# A helical minibinder against a DUF3244 domain

A leucine lies exposed on a β-strand of the target, a DUF3244 domain-containing protein from Prevotellaceae, amid threonines and acidic side chains. A 94-residue minibinder lays two helices across this surface. Structures and outcomes alike are computed, not measured: each effect on binding reflects how a structure prediction model judges the interface.

Target sequence: MKVFNSFFLWYIYFFLLLLYKKYRKIMKKKLLILMISLIVQYVPIHASNGIESINLRPIYDESRIGTPIKRTPTYVPLIGIDGHTLIRLQDATNQTFLVEILQGEEVVYSFTWDFQTPSIMFQTDLKGEYSIILSSASIKYIGTLYIE

Starting binder: SPPFHAFWKFVMTELLKEKIKIAKRNIKRYKITIKNTKNIIKKIKKDKGKDSKQEKKNRIRNWRKAIKLLKRKIKKLKRKLRRYKRQLRAVEAA

Co-folded model of the target and the binder:
Amino acid sequence: MKVFNSFFLWYIYFFLLLLYKKYRKIMKKKLLILMISLIVQYVPIHASNGIESINLRPIYDESRIGTPIKRTPTYVPLIGIDGHTLIRLQDATNQTFLVEILQGEEVVYSFTWDFQTPSIMFQTDLKGEYSIILSSASIKYIGTLYIE
Amino acid sequence: SPPFHAFWKFVMTELLKEKIKIAKRNIKRYKITIKNTKNIIKKIKKDKGKDSKQEKKNRIRNWRKAIKLLKRKIKKLKRKLRRYKRQLRAVEAA
């Protein structure tokens, strides 16, 4: 009981101490980020030759003071992606969104998208899986984005 | 124990330094997005296309709302940045 817990903690402590001493001089910021990010699991990536829809769901910004518990909106924007082009999959509207592409906490790309415009190409060397956020004054929508 | 404290201090220091860097990069990116959005508003004002004056006013209002949102995000990030810097000083002093 106590002996097993202490013994395990000593091995963890000793192992962490050895890693600390070994990597103290050479540990780089990118390695630390990778260690923190290891909890993300990657799913198999499907090759696609067309427009792939992005499943958006609403989120509420809890940082606003006095904001009540979230409400499900009746409207969710319909968008898709084809390579580096975001495509509006709904009728044109007078809405404008702030679009953010994120990797973890970092906004790796951002721009504004007027839904009068049917598509918008973003210039980037990004490849892989990212989060995408569409923000208006009242609500945010989040989804997962794969960039080929 | 002293070795565990040194490891904790190193990890927390590097984590906080990275959060500070990310926050600074995000602020810079939002400032660029604001500049680009202001340029879009200028193009809308000069556009002699088919849009009515009211349609043009509505489009400009929406783009200005996006700028306001970006300014709020920058303000929030500046508050986080001050907090991370305070936390970093506390970890370094411990």

In each round, a script makes one or more swaps in the parent sequence, meaning the best design so far, and the variant is compared with that parent.

## Both helices and the target's sheet

Round 1 swaps Glu18 to Ile and Arg25 to Tyr on helix 1, and Arg72 to Glu on helix 2. What happens to predicted binding is that it drops sharply, leaving no reliable pose. Glu18 has no steady contact, and Glu72 could in principle relieve repulsion from target Arg64. Tyrosine, however, cannot replace Arg25's salt bridge with target Glu106. That loss is a plausible cause, though the swaps are not separated.

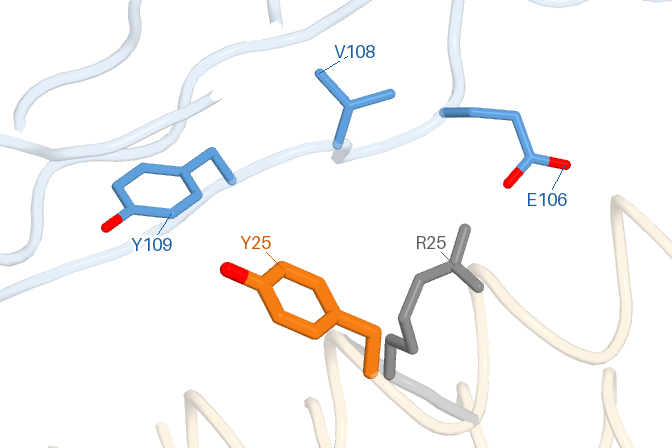
Arg25 to Tyr beside target Glu106, Val108 and Tyr109, with the old side chain gray, the new one orange and target residues blue. In every panel, a dashed line is a polar contact in that particular model; the discussion ignores those that don't recur across predictions.

Round 2 swaps Val11 to Phe on helix 1, and Asn58 to Arg and Ala66 to Met on helix 2. The predicted effect on binding is an improvement, and this variant becomes the parent sequence.

Position 11 has no steady contact before or after. Arg58 reaches target Asn94, which Asn58 does not, resting against it and hydrogen-bonding to its side chain and backbone. Where Ala66 only grazes target Thr112, the long, flexible Met66 lies against Thr96, Phe97, Leu98 and Thr112. The pose shifts, and binder Leu69 loses contact with target Ser135. Both longer side chains plausibly help by spanning gaps, but their shares of the gain are unknown.

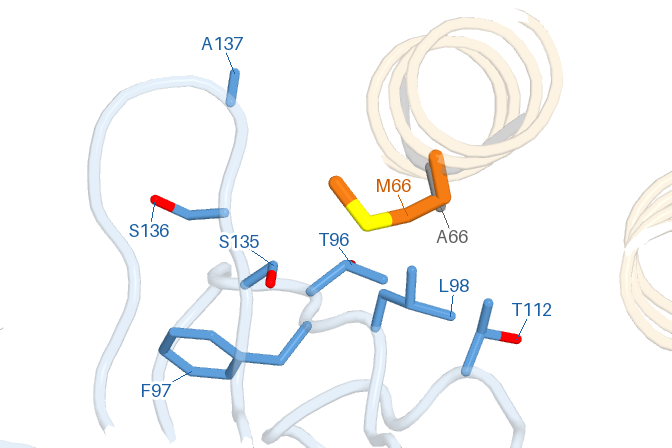
Ala66 to Met among target Thr96, Phe97, Leu98, Thr112, Ser135, Ser136 and Ala137.

Round 3 evaluates Arg25 to Ile and Ile40 to Leu on helix 1, with Leu70 to Ile on helix 2. The computed call is strongly unfavorable, with no dependable placement of the binder. In the parent, Ile40 just brushes target Thr112 and Leu70 rests on target Leu98. Those two swaps alter shape but keep hydrophobicity, while Ile25 gives up the charge that pairs with target Glu106. Any of the three could contribute.

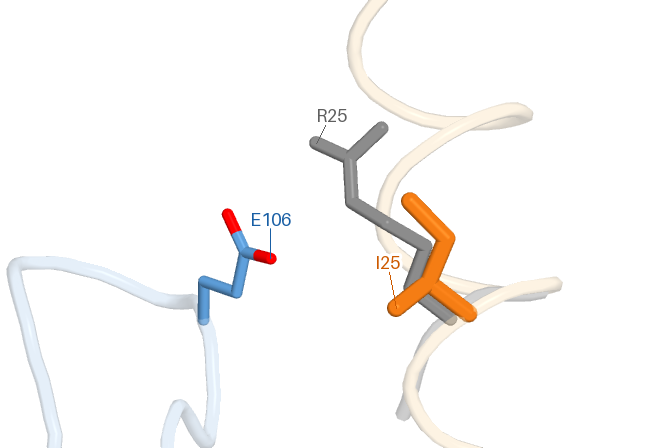
Arg25 to Ile near target Glu106, with the variant laid onto the parent's pose.

## The target's strand edge and binder helix 2

Round 4 swaps Asn26 to Phe and Tyr30 to Arg on helix 1, and Leu70 to Pro on helix 2. In the prediction, the set appears to compromise binding severely, and the pose becomes uncertain. Asn26 hydrogen-bonds to the backbone of target Glu105 and Val107, which a phenyl ring cannot do. Tyr30 bonds to target Glu100 and lies against Val107. Proline may also kink helix 2 where it meets target Leu98, so there are several suspects.

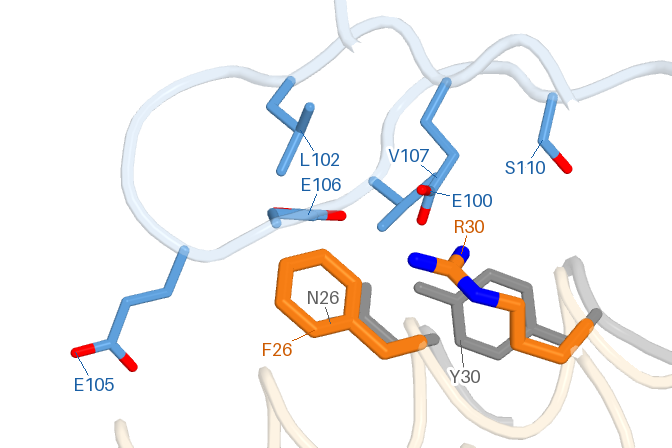
Asn26 to Phe and Tyr30 to Arg, overlaid on the parent's pose near target Glu100, Leu102, Glu105, Glu106, Val107 and Ser110.

Round 5 swaps Lys71 to Arg on helix 2. For predicted binding, this is neutral, and the parent sequence stays. Neither side chain has a steady target contact, so trading one positive charge for another presumably matters little.

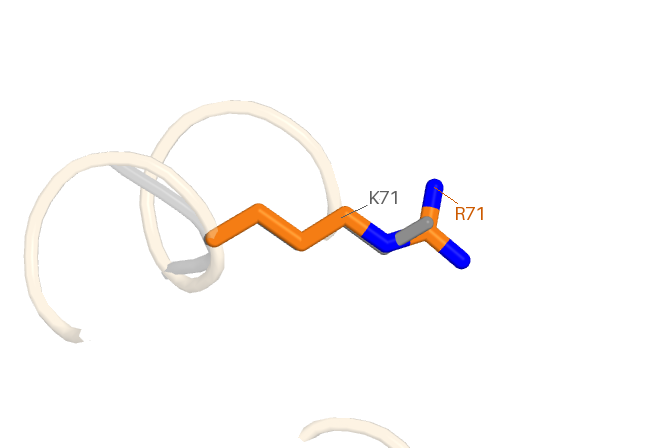
Lys71 to Arg, with the old binder laid onto the new pose and no target residue close enough to draw.

For round 6, consider Arg25 to Lys and Asn26 to Val on helix 1, with Arg58 to Thr on helix 2, which together tend to worsen modelled binding greatly. No trustworthy pose emerges. Lysine keeps the charge facing target Glu106, but valine's side chain cannot hydrogen-bond to the target backbone, and threonine is probably too short to reach target Asn94. The damage cannot be assigned to one swap.

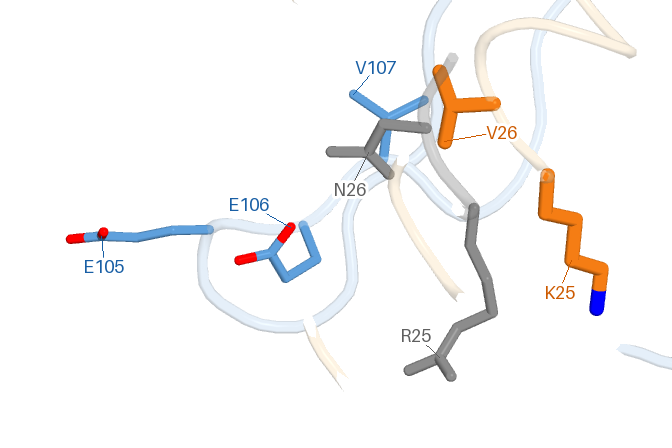
Asn26 to Val and Arg25 to Lys beside target Glu105, Glu106 and Val107.

Round 7 swaps only Asn26 to Glu. What happens to predicted binding is that it falls steeply, and the model cannot place the binder with confidence. Asparagine's amide both donates and accepts hydrogen bonds, which suits the exposed backbone of target Glu105 and Val107. Glutamate is longer, cannot donate, and brings negative charge to an acidic stretch. The position seems to need a close chemical match.

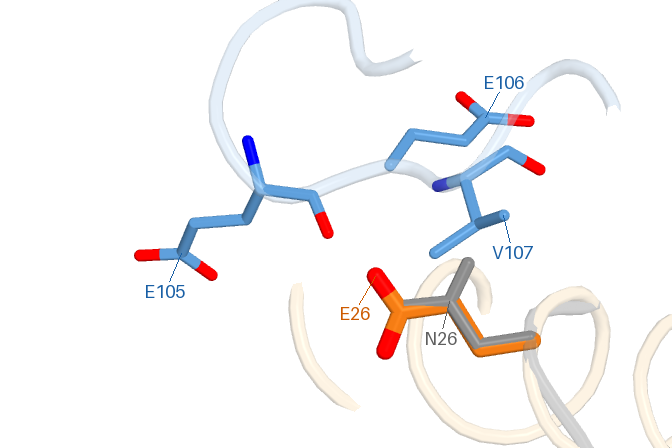
Asn26 to Glu, superposed on the parent's pose by target Glu105, Glu106 and Val107.

## Around target Asn94 and Glu100

Round 8 swaps Arg58 to Phe. The effect on computed binding, judged against the parent sequence, is a reduction. The ring still rests on target Asn94, but the hydrogen bonds to that residue's side chain and backbone disappear. Bulk alone apparently does not replace a polar partner for this loop.

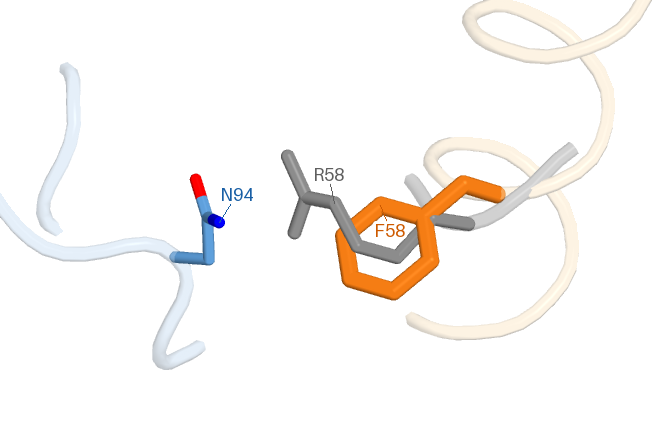
Arg58 to Phe next to target Asn94.

Round 9 evaluates Asn26 to Gln on helix 1, with Arg58 to Asn and Lys73 to Arg on helix 2. The predicted verdict is heavily unfavorable, and the pose is unresolved. Glutamine keeps the amide but adds a carbon, which may misalign the bonds to the target backbone. Asn58 restores a residue that originally falls short of the target. Arg73 keeps the charge that pairs with target Glu100 but has a broader tip. These are mild swaps chemically, and none is isolated.

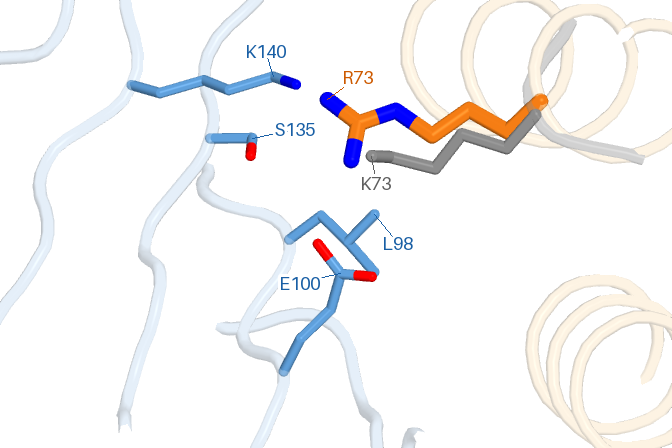
Lys73 to Arg, set on the parent's pose among target Leu98, Glu100, Ser135 and Lys140.

Round 10 swaps Tyr30 to Arg alone. By the model's account, this appears to compromise binding badly, with no convincing pose left. Tyr30 hydrogen-bonds to target Glu100 while its ring lies against Glu100 and Val107. Arginine might seem a natural partner for a glutamate, but charge apparently does not substitute for a rigid ring with a well-placed hydroxyl.

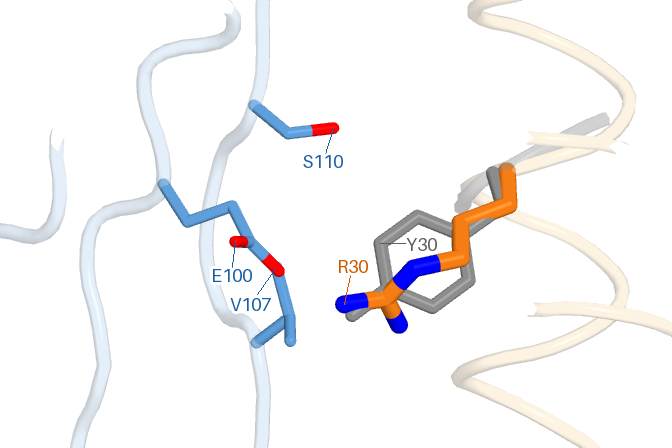
Tyr30 to Arg, overlaid on the parent's pose near target Glu100, Val107 and Ser110.

Round 11 swaps Arg59 to Ala, Leu70 to Phe and Arg72 to Leu, all on helix 2. For expected binding, the combination is highly detrimental and gives no settled pose. Alanine cannot keep Arg59's salt bridge with target Asp114, and phenylalanine may crowd target Leu98. Any benefit from removing the positive charge near target Arg64 is hidden, as in round 1.

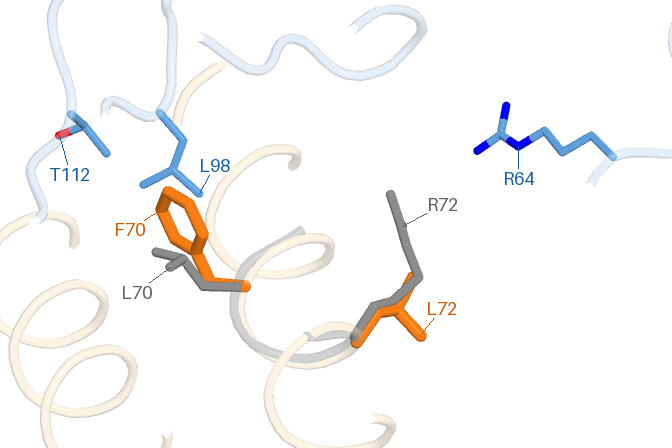
Leu70 to Phe and Arg72 to Leu, placed on the parent's pose with target Arg64, Leu98 and Thr112.

For round 12, consider Tyr30 to Phe, Arg59 to Val and Lys73 to Tyr, which jointly tend to weaken predicted binding a great deal. The binder's placement becomes unreliable. Each swap removes a group that pairs with a target acid: the hydroxyl of Tyr30 and the charge of Lys73 at Glu100, and the charge of Arg59 at Asp114. Their combined loss may explain the result, but the hydroxyl's own worth remains untested.

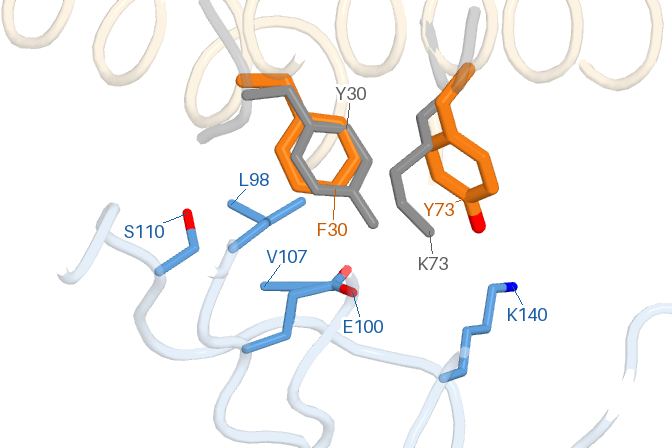
Lys73 to Tyr and Tyr30 to Phe, superposed on the parent's pose by target Leu98, Glu100, Val107, Ser110 and Lys140.

Round 13 swaps Arg25 to Phe on helix 1, and Glu55 to Ile and Asn62 to Tyr on helix 2. What happens to modelled binding is that it plunges, and no credible pose remains. Phe25 forfeits the salt bridge with target Glu106. Glu55 only skims target Asn94, but Asn62 hydrogen-bonds to that residue's backbone, where a tyrosine may be too large. Either aromatic swap could be responsible, and Ile55 is not ruled out.

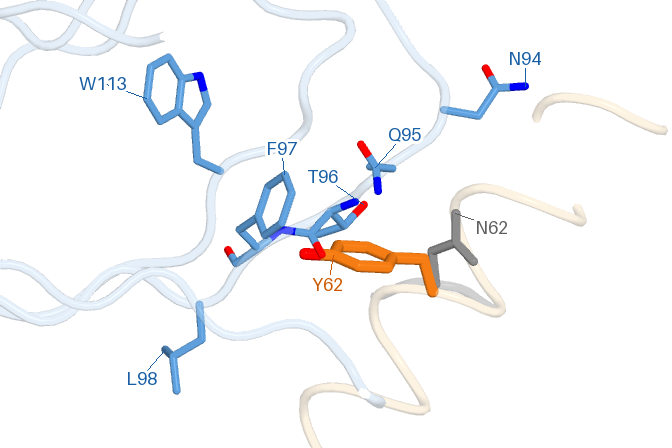
Asn62 to Tyr, laid onto the parent's pose among target Asn94, Gln95, Thr96, Phe97, Leu98 and Trp113.

## The target's acidic patch and neighboring strands

Round 14 swaps Asn26 to Lys. The predicted effect on binding is a large reduction, with the pose again in doubt. Positive charge should suit target Glu105 and Glu106, yet lysine fares poorly, as glutamate does. Since neither charge helps, the likely requirement is a short amide that fits the target backbone and sits against Val107.

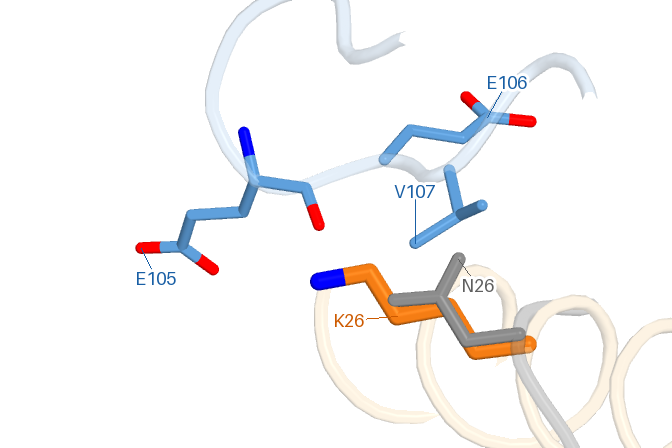
Asn26 to Lys, overlaid on the parent's pose beside target Glu105, Glu106 and Val107.

Round 15 evaluates Lys73 to Val, and the computed call is very unfavorable. The model finds no pose it trusts. Lys73 lays its aliphatic stem on target Leu98 and forms a salt bridge with Glu100, despite the nearby positive charge of target Lys140. Valine removes that repulsion but has neither the reach nor the charge, which seem to matter more.

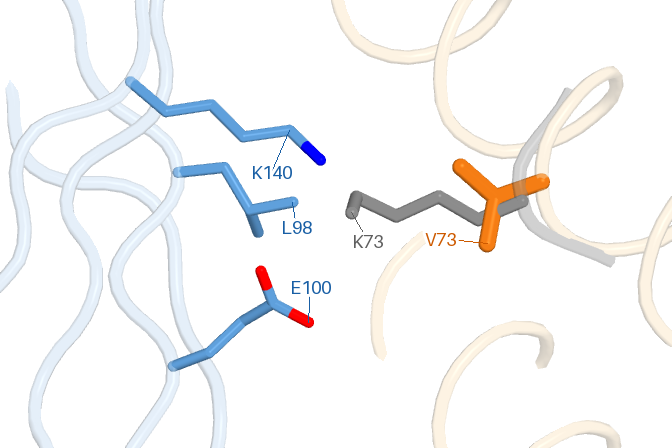
Lys73 to Val, set on the parent's pose near target Leu98, Glu100 and Lys140.

Round 16 swaps Lys19 to Gly on helix 1. According to the prediction, this appears to undermine binding severely and leaves the docking uncertain. Glycine cannot make Lys19's salt bridge with target Glu105, and it also tends to loosen helices. This swap cannot distinguish the two explanations.

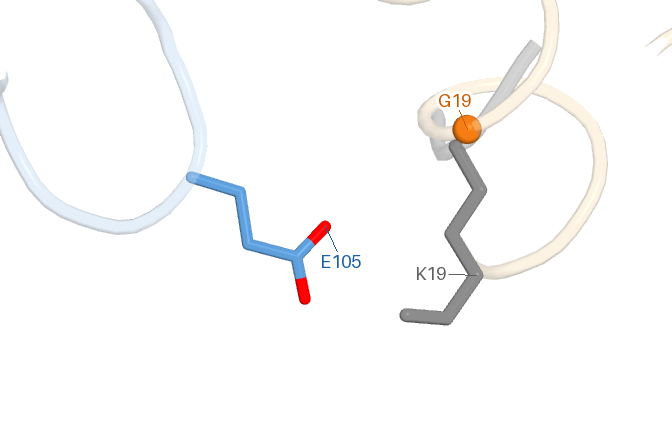
Lys19 to Gly, superposed on the parent's pose next to target Glu105.

Round 17 swaps Thr37 to Asp on helix 1. For predicted binding, this is strongly beneficial, and the variant becomes the parent sequence. Both residues hydrogen-bond to target Thr112, and binder Trp63 now gains a hydrogen bond to target Asp114. A carboxylate may be a better acceptor for the threonine hydroxyl, and aspartate may also settle the surrounding positive charges of the binder. The contacts alone do not fully explain so large a gain.

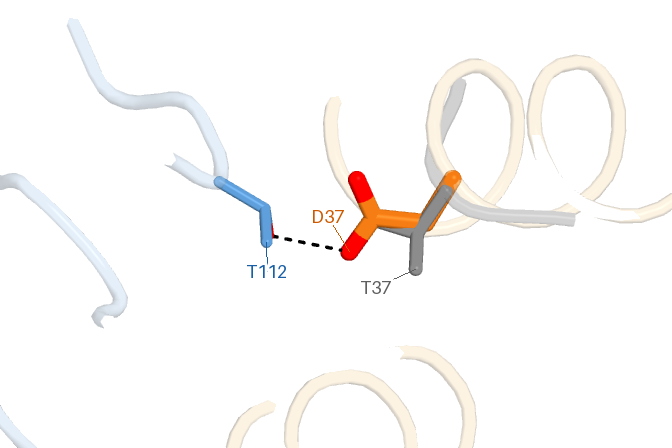
Thr37 to Asp beside target Thr112.

## The whole interface

The best design is the round 17 variant, carrying Val11 to Phe, Thr37 to Asp, Asn58 to Arg and Ala66 to Met. It is predicted to bind far better than the starting binder, and its interface is modelled with confidence.

Final binder: SPPFHAFWKFFMTELLKEKIKIAKRNIKRYKITIKNDKNIIKKIKKDKGKDSKQEKKRRIRNWRKMIKLLKRKIKKLKRKLRRYKRQLRAVEAA

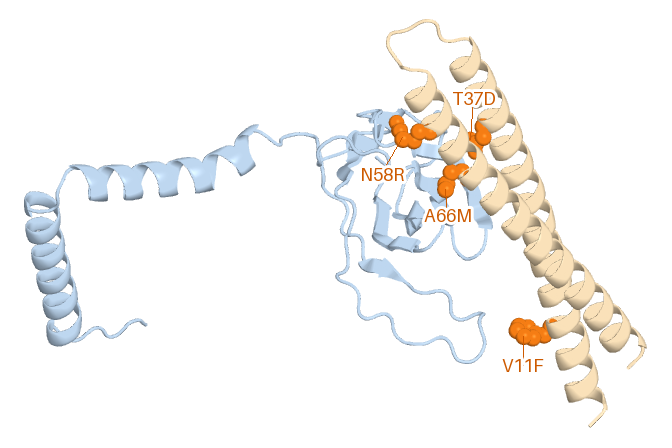
The final complex, with the target pale blue, the binder pale orange and side chains that differ from the start as orange spheres.

On helix 1, the predictions favor a short amide at position 26 for the target's exposed backbone, and tyrosine at 30 against target Glu100 and Val107. They favor aspartate over threonine at 37, facing target Thr112, and keeping Lys19 opposite target Glu105. Arg25 pairs with target Glu106 and looks worth keeping, though it is only ever swapped alongside other residues. Binder Ile22, Arg29 and Thr33 also line this edge of the sheet, but are untested.

On helix 2, the favored design covers target Leu98 with hydrophobic side chains: Met66, Leu69, Leu70 and the stem of Lys73, whose charge reaches target Glu100. Arg58 and Asn62 supply hydrogen bonds to the target's Asn94 loop, and Trp63 meets target Thr112 and Asp114.

The predictions argue against either charge at binder position 26, arginine at 30, glycine at 19, phenylalanine at 58 and valine at 73. Overall, they favor side chains that fill gaps over the sheet while preserving the close-fitting polar contacts around it, and they give little support to adding positive charge simply because the site is acidic.